Student: The target is ribose 5-phosphate isomerase B: MKIAIGGDHAGFGLKDDLKTLIESLGHEVEDMGACSTEPSDYPDFARSVGEAVRDGRVERGILVCGSGAGVTVAANKIRGVRATLAHDVYTAHQGVEHDDVNVITMGARIIGPAIATEVVTAFLKAKFSGEERHVRRLNKVLELEAEN

The starting binder is: GVEDLSPNAQELVRIMRIYVRKSEEKGRLSPEEIESIANYYYRQYRKNYGVKEDDPAVRQAFIAIARETAEEYRRENQ

Folding the sequences together gives this model.
Amino acid sequence: MKIAIGGDHAGFGLKDDLKTLIESLGHEVEDMGACSTEPSDYPDFARSVGEAVRDGRVERGILVCGSGAGVTVAANKIRGVRATLAHDVYTAHQGVEHDDVNVITMGARIIGPAIATEVVTAFLKAKFSGEERHVRRLNKVLELEAEN
Amino acid sequence: GVEDLSPNAQELVRIMRIYVRKSEEKGRLSPEEIESIANYYYRQYRKNYGVKEDDPAVRQAFIAIARETAEEYRRENQ
């Protein structure tokens, strides 16, 4: 798969580690920044990753910031993005399988590389189930988005 | 037209029409924005229903319906 990754200065180091992981799993990764630990604004990276997902330039996105909370809010403002904060393996694969989550977010101040490795691995391995009840619920989420 | 699409594709087209109309209400869409919206809902249709093969005729139908929807909205709201 093609994957977009981004994050502010707080997420820079973990983002760099995750790029190596994603490539080792056989995926292509595009780094949307930040490119250093210099202070930066998380909504900029939520935008670039979210737009790449929305426009079909990449299949999924990953955003790494201090806590992940703000970047989750920002990513979900972009139509077509279904983002969730994922600090555990269950949320990472269940969100894809049941809800067709296409962006996960995480906090470099919350989890370290070992947990982030497991979370990202689960996220990238998971596939949307396509089961009738999951499609029906997803279509209601899509309709809610389309109305607003 | 819409009646020529499978029921599964029709469901995504229905949602797409809502999105196009709401977007037009907020500001006139460019031709490029309309096509981008249609391509998004076509990709989602394929993902929802496990449609692995690209079907250019169905994709073009999504685009044509999105354009038609924007034009209908504009006529209704002149």
């Amino acid at each position: 798969m093609k994957i977009a990754i981004g994050g502010d200065h707080a997420g820079f180091g973990l983002k760099d580690d995750l790029k190596t992981l994603i490539e080792s799993l056989g995926h292509e990764v595009e780094d949307m920044g930040a490119c250093s630990t210099e202070p930066s604004d998380y909504p900029d990276f939520a935008r670039s990753v979210g737009e790449a997902v929305r426009d079909g330039r990449v299949e999924r996105g990953i955003l790494v910031c201090g806590s992940g909370a703000g970047v989750t809010v920002a990513a979900n403002k972009i139509r077509g993005v279904r983002a969730t904060l994922a600090h555990d393996v269950y949320t990472a694969h269940q969100g894809v399988e049941h809800d067709d989550v296409n962006v996960i977010t995480m906090g470099a101040r919350i989890i370290g590389p070992a947990i982030a490795t497991e979370v990202v691995t689960a996220f990238l391995k998971a596939k949307f189930s396509g089961e009738e009840r999951h499609v029906r619920r997803l279509n209601k989420v899509l309709e809610l988005e389309a109305e607003n | 037209g819409v009646e020529d699409l499978s029921p599964n594709a029709q469901e995504l087209v229905r949602i797409m029409r809502i999105y196009v109309r709401k977007s037009e209400e907020k500001g006139r869409l460019s031709p490029e924005e309309i096509e981008s919206i249609a391509n998004y809902y076509y990709r989602q249709y394929r993902k929802n229903y496990g449609v692995k093969e690209d079907d250019p005729a169905v994709r073009q139908a999504f685009i044509a319906i999105a354009r038609e929807t924007a034009e209908e909205y504009r006529r209704e709201n002149q």

Where do they meet?

Tutor: The binder's first helix lies along target Asn139 to Asn148 and reaches Arg79. Its second meets target Arg54, Gly80, Arg82, Asp100, Val135 and Asn139. All structures and binding effects here are computed, with no experimental test. Each step makes swaps in the template, the best binder so far, and is compared with it.

Student: What happens with aspartate 4 to glutamate plus lysine 47 to arginine?

Tutor: The pair is predicted to be tolerated, with no gain, so the template stays. Position 4 is in a loop off the interface. Arg47 keeps the salt bridge to target Asp100 and adds one to Glu59.

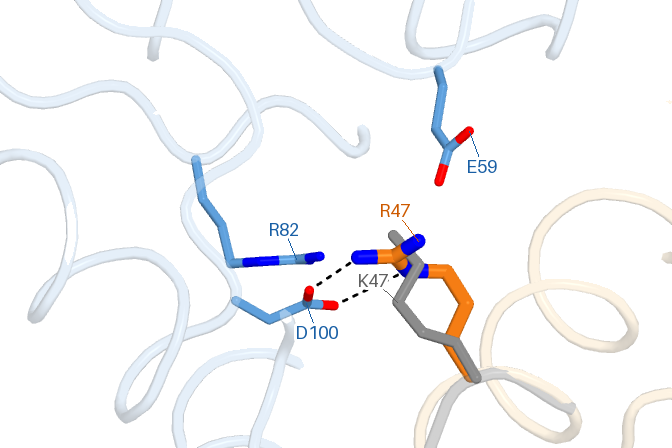
Lysine 47 to arginine by target Glu59, Arg82 and Asp100, with the old side chain gray, the new orange and the target blue. Throughout, dashed lines are the polar contacts of just the one model drawn; some don't hold up in repeat predictions, and the text doesn't count them.

Student: Isoleucine 15 to threonine with serine 23 to asparagine?

Tutor: A large predicted loss. Thr15 trades target Asn139 for Glu143, and Asn23 lacks serine's hydrogen bond to target Arg79. A more polar neighbor may suit target Leu142 poorly, but either swap could be responsible.

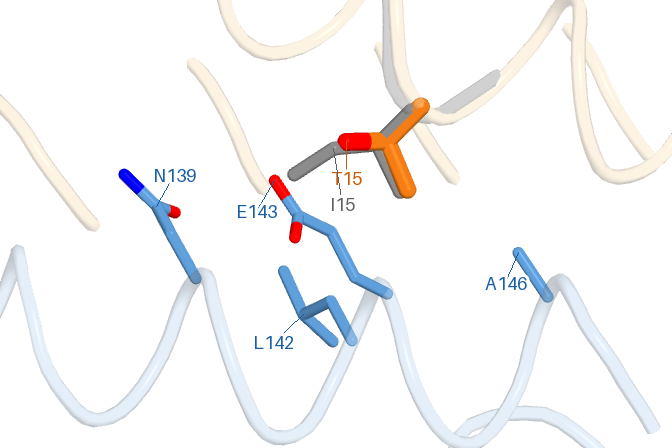
Isoleucine 15 to threonine by target Asn139, Leu142, Glu143 and Ala146.

Student: Lysine 47 to proline?

Tutor: It is predicted to be harmful. The bridge to target Asp100 disappears, and binder Gln44 and Asn48 lose hydrogen bonds too. Proline may also distort the second helix.

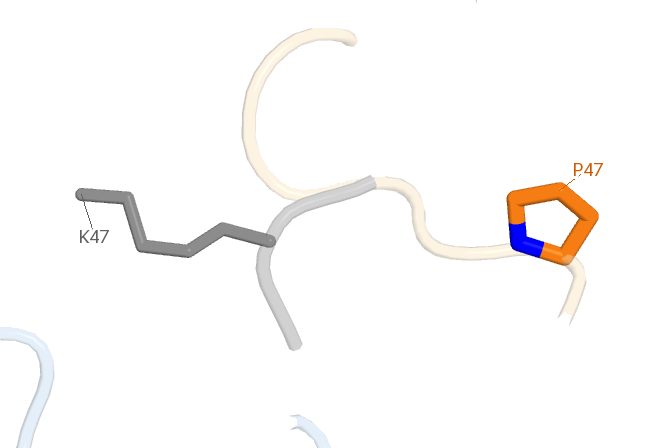
Lysine 47 to proline, with the old binder overlaid on the new pose and no target residue near enough to draw.

Student: Tyrosine 49 to valine?

Tutor: That is predicted to be harmless, though the template keeps tyrosine. Valine gives up the contact with target Val135, suggesting it contributes little.

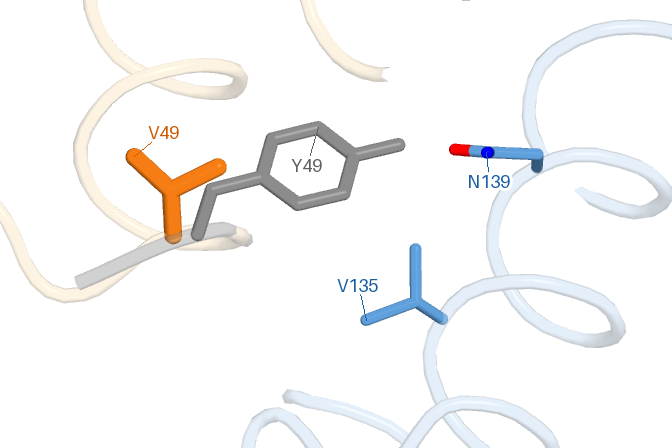
Tyrosine 49 to valine by target Val135 and Asn139.

Student: Alanine 57 to glutamate?

Tutor: Predicted binding is essentially unchanged, and so is the template. Neither side chain, in the third helix, engages the target.

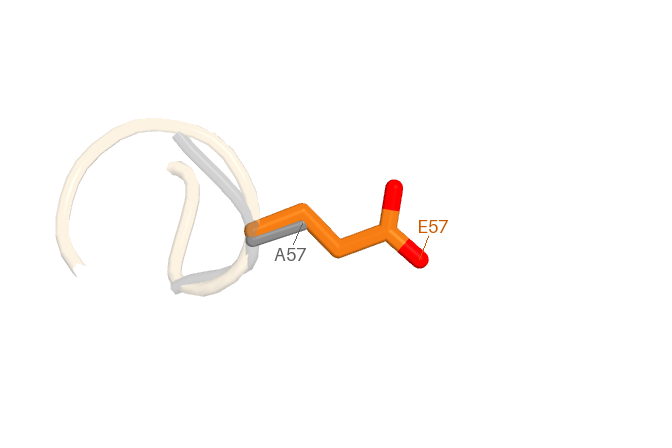
Alanine 57 to glutamate, with no target residue near enough to draw.

Student: Isoleucine 18 to leucine with arginine 43 to tyrosine?

Tutor: This version is predicted to bind worse. Ile18 nestles against target Glu143, Ala146 and Glu147, which leucine only grazes. Tyr43 loses arginine's hydrogen bond to the backbone of target Arg54. Both changes could contribute.

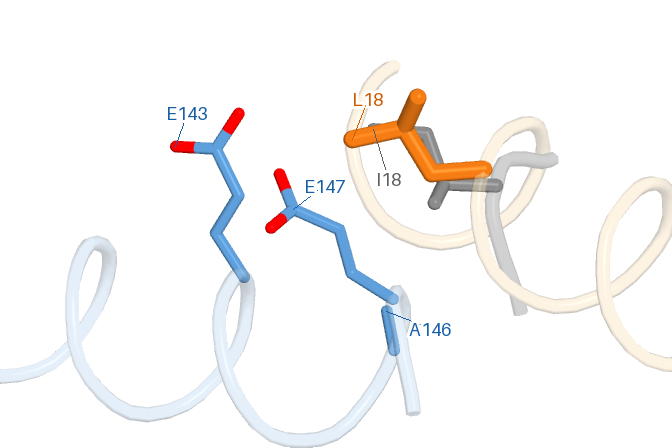
Isoleucine 18 to leucine by target Glu143, Ala146 and Glu147.

Student: Glutamine 44 to aspartate?

Tutor: It is predicted to be very damaging. Glutamine hydrogen-bonds to target Arg82 and Asp100, whereas aspartate just brushes Leu142. Binder Ser23 and Tyr40 also lose hydrogen bonds. Aspartate is probably too short, and its charge may repel Asp100.

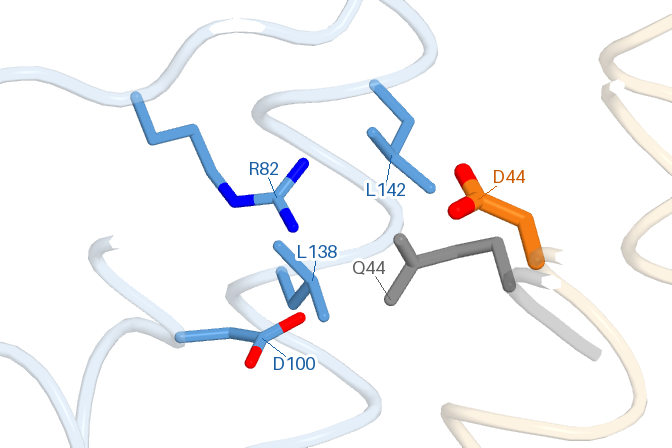
Glutamine 44 to aspartate by target Arg82, Asp100, Leu138 and Leu142.

Student: Lysine 22 to leucine?

Tutor: The predicted loss is large. Leucine still rests against target Glu147 and adds Asn148, while binder Ser23 loses its bond to target Arg79. Perhaps positive charge matters beside this acidic stretch, although lysine shows no salt bridge.

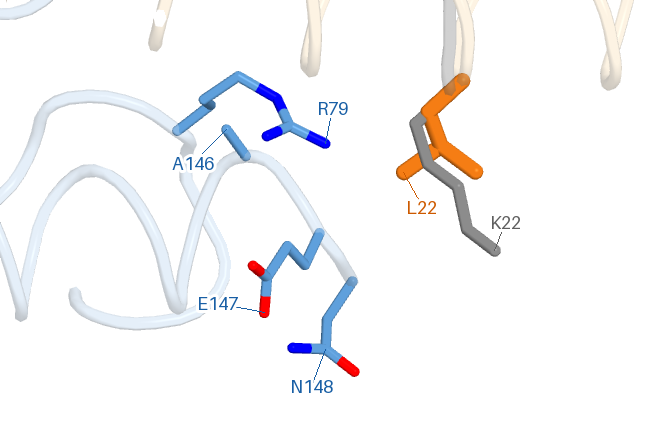
Lysine 22 to leucine by target Arg79, Ala146, Glu147 and Asn148.

Student: Arginine 43 to phenylalanine?

Tutor: It is predicted to be harmful. Phenylalanine cannot hydrogen-bond to the backbone of target Arg54, and binder Ser23's bond goes too. Tyrosine also lost contact here, so arginine's long reach and polar tip probably matter.

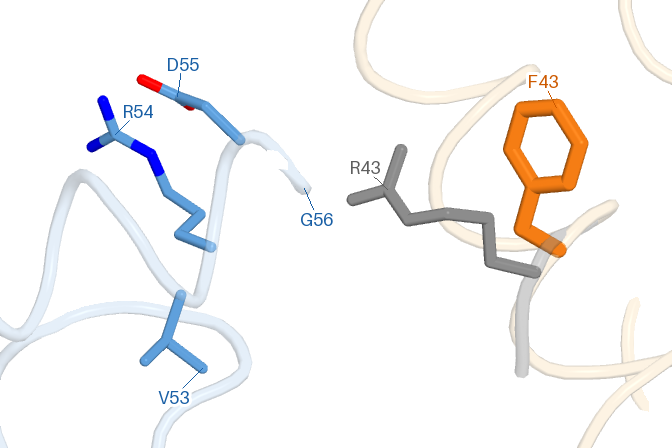
Arginine 43 to phenylalanine by target Val53, Arg54, Asp55 and Gly56.

Student: Tyrosine 41 to phenylalanine with lysine 47 to arginine?

Tutor: A predicted gain, and this becomes the template. Phe41 drops tyrosine's faint contact with target Ala146, while Arg47 preserves the Asp100 bridge. Binder Gln44 now touches target Leu142, and binder Lys26 no longer sits near target Arg79, another positive charge. Arg47 brought no gain in its earlier pairing, which hints at Phe41, but neither swap is tested alone.

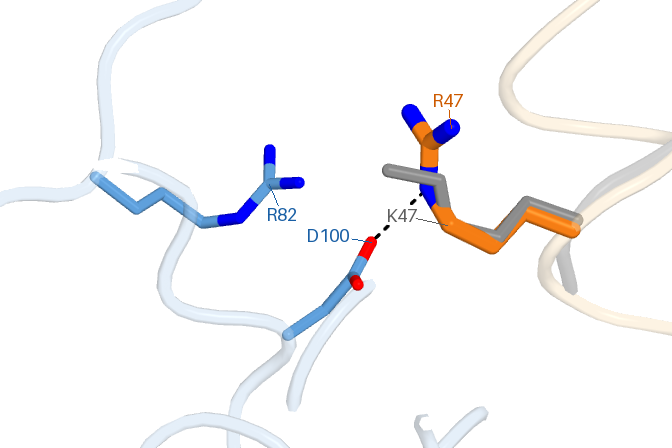
Lysine 47 to arginine by target Arg82 and Asp100.

Student: Isoleucine 18 to lysine with arginine 47 to glutamate?

Tutor: Together they are predicted to be damaging. Lys18 forms salt bridges with target Glu143 and Glu147 but no longer lies snugly against Ala146 or Glu147. Glu47 touches target Phe128 and puts a negative charge beside Asp100. Repulsion or lost packing could outweigh the new bridges.

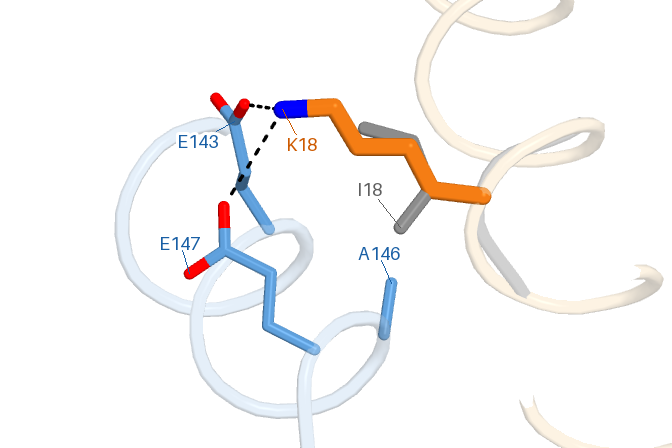
Isoleucine 18 to lysine by target Glu143, Ala146 and Glu147.

Student: Serine 23 to tryptophan?

Tutor: The binder is predicted to bind worse. The ring leans on target Arg79 in place of serine's hydrogen bond, and binder Ile18 loses target Glu147. The bulk may shift the first helix.

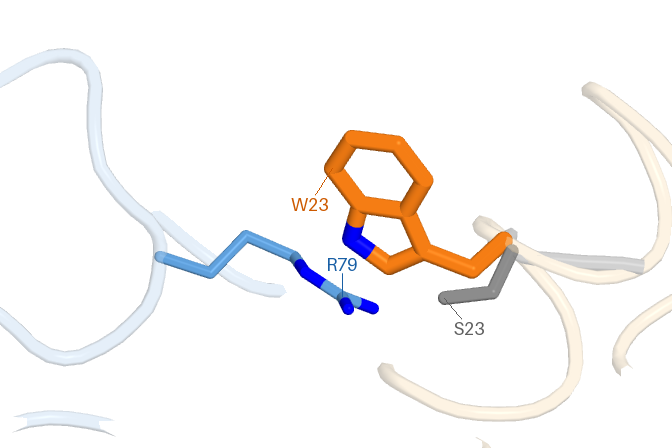
Serine 23 to tryptophan by target Arg79.

Student: And lysine 22 to leucine on the present template?

Tutor: Again a large predicted loss. Both side chains touch target Glu147 and Asn148, so the contacts don't explain it. Lost charge remains a possibility.

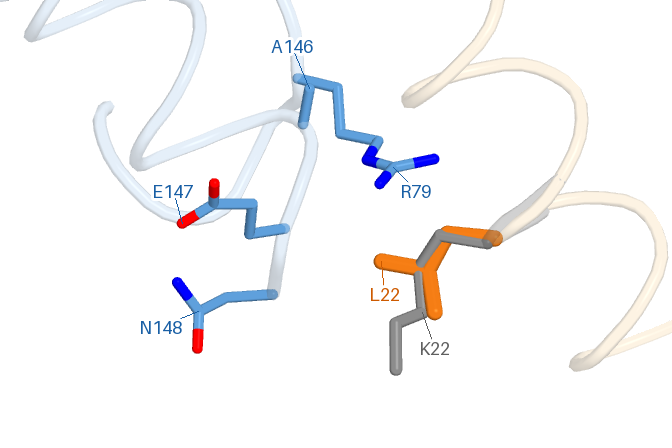
Lysine 22 to leucine by target Arg79, Ala146, Glu147 and Asn148.

Student: Isoleucine 18 to tyrosine?

Tutor: It is predicted to be very harmful. Tyrosine keeps target Ala146 and Glu147 but loses Glu143. Binder Lys22 also parts from target Glu147, and binder Gln44 from target Leu142. Alongside the leucine and lysine results, this suggests isoleucine's compact, branched shape fits particularly well.

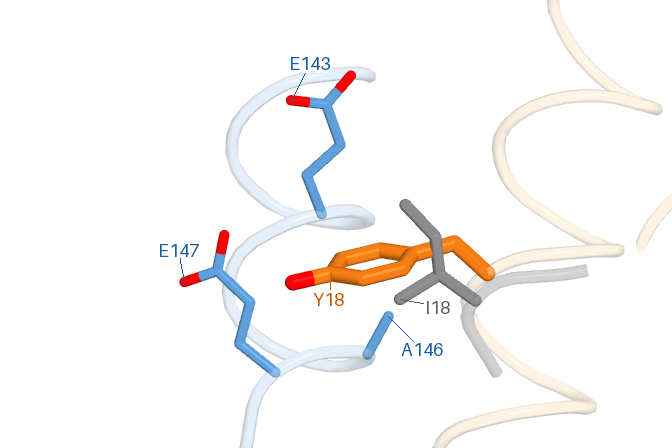
Isoleucine 18 to tyrosine by target Glu143, Ala146 and Glu147.

Student: Tyrosine 19 to glutamine?

Tutor: That is predicted to be advantageous, and it joins the template. Glutamine touches target Arg79 and Ala146, just as tyrosine does. Binder Ser23 loses its hydrogen bond and binder Lys26 is near target Arg79 again, so the contacts offer no clear reason. A slimmer polar side chain may simply fit more easily.

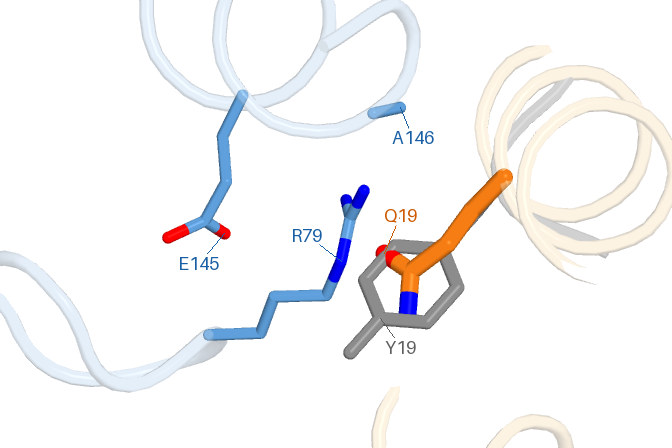
Tyrosine 19 to glutamine by target Arg79, Glu145 and Ala146.

Student: Isoleucine 15 to valine with glutamine 44 to asparagine?

Tutor: This pair is predicted to bind much worse. Each side chain is one carbon smaller. Val15 loses target Asn139, and Asn44 keeps Leu142 but forfeits the hydrogen bonds to Arg82 and Asp100. That echoes aspartate and suggests length matters at 44, though valine may share the blame.

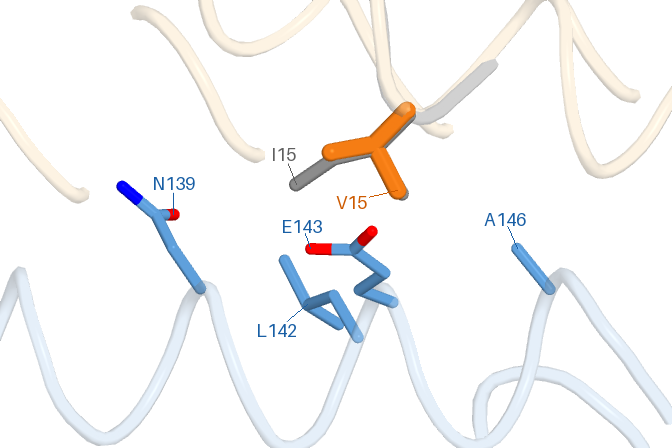
Isoleucine 15 to valine by target Asn139, Leu142, Glu143 and Ala146.

Student: Arginine 14 to leucine?

Tutor: A predicted loss. Arginine's salt bridge to target Glu143 goes, and uncharged leucine makes no lasting contact in its place.

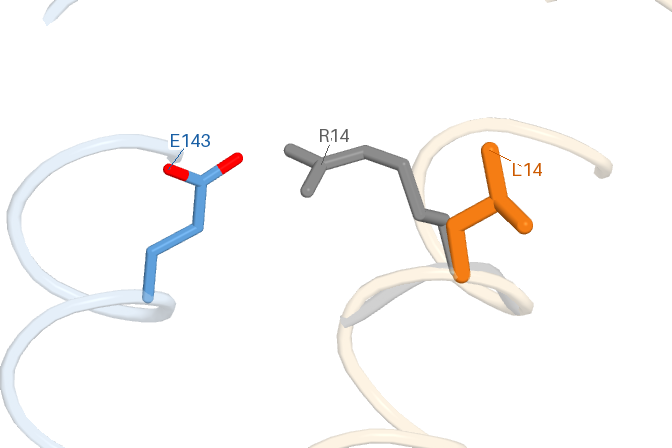
Arginine 14 to leucine by target Glu143.

Student: Lysine 26 to histidine?

Tutor: It is predicted to be tolerated, without displacing the template. Histidine gives up a hydrogen bond to the backbone of target Asn148 but also removes a positive charge near Arg79. The effects may cancel.

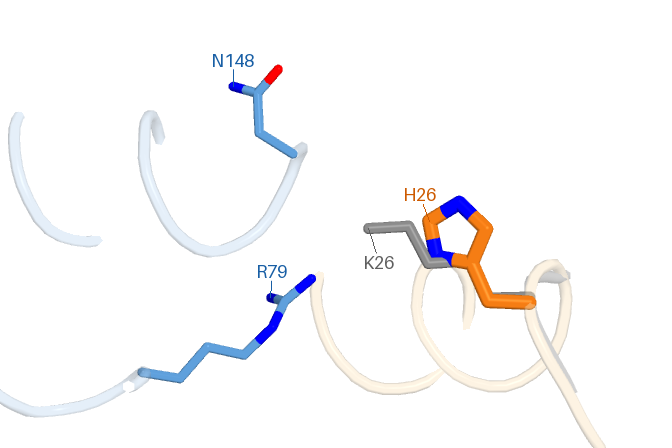
Lysine 26 to histidine by target Arg79 and Asn148.

Student: Arginine 14 to isoleucine?

Tutor: It is predicted to be damaging. The bridge to target Glu143 vanishes, and binder Ile18 loses that residue too. As with leucine, a hydrophobic side chain seems a poor substitute for the charge pair.

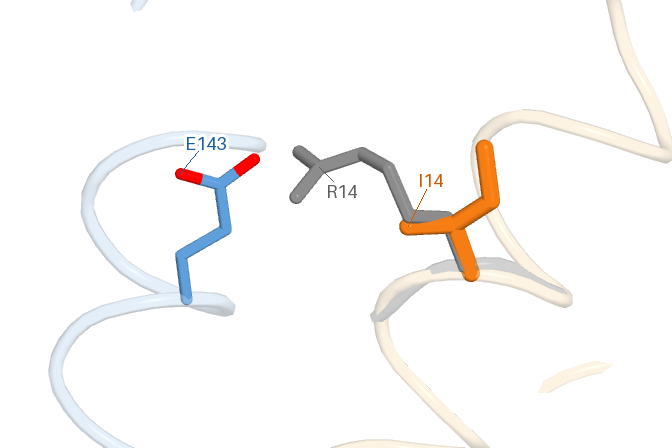
Arginine 14 to isoleucine by target Glu143.

Student: Which design comes out best overall?

Tutor: The one carrying tyrosine 19 to glutamine, tyrosine 41 to phenylalanine and lysine 47 to arginine. It is predicted to bind better than the start, with a confidently modeled interface: GVEDLSPNAQELVRIMRIQVRKSEEKGRLSPEEIESIANYFYRQYRRNYGVKEDDPAVRQAFIAIARETAEEYRRENQ

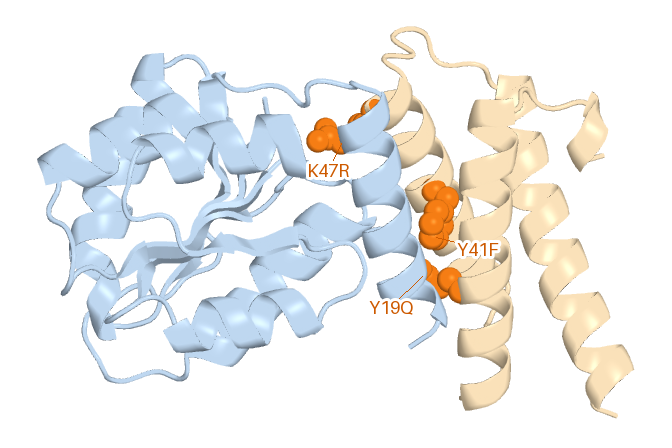
The final complex, with the target pale blue, the binder pale orange and the changed side chains as orange spheres.

Student: So what does this target want from a binder?

Tutor: On the first helix, the predictions favor Arg14 paired with target Glu143, Ile18 against target Glu143, Ala146 and Glu147, and Lys22 beside target Glu147. They prefer glutamine to tyrosine at 19, and serine to tryptophan at 23. Ile15, against target Asn139 and Leu142, looks worth keeping, though it is only replaced in paired swaps.

On the second helix, they favor long polar side chains: Arg43 reaching the backbone of target Arg54, Gln44 linking target Arg82 and Asp100, and a positive residue at 47 for target Asp100. Arg47 with Phe41 is the preferred combination. Binder positions 4, 26, 49 and 57 appear more forgiving.

The predictions argue against hydrophobic replacements at 14, 22 and 43, an aromatic ring at 18, a shorter side chain at 44, and proline or, probably, a negative charge at 47.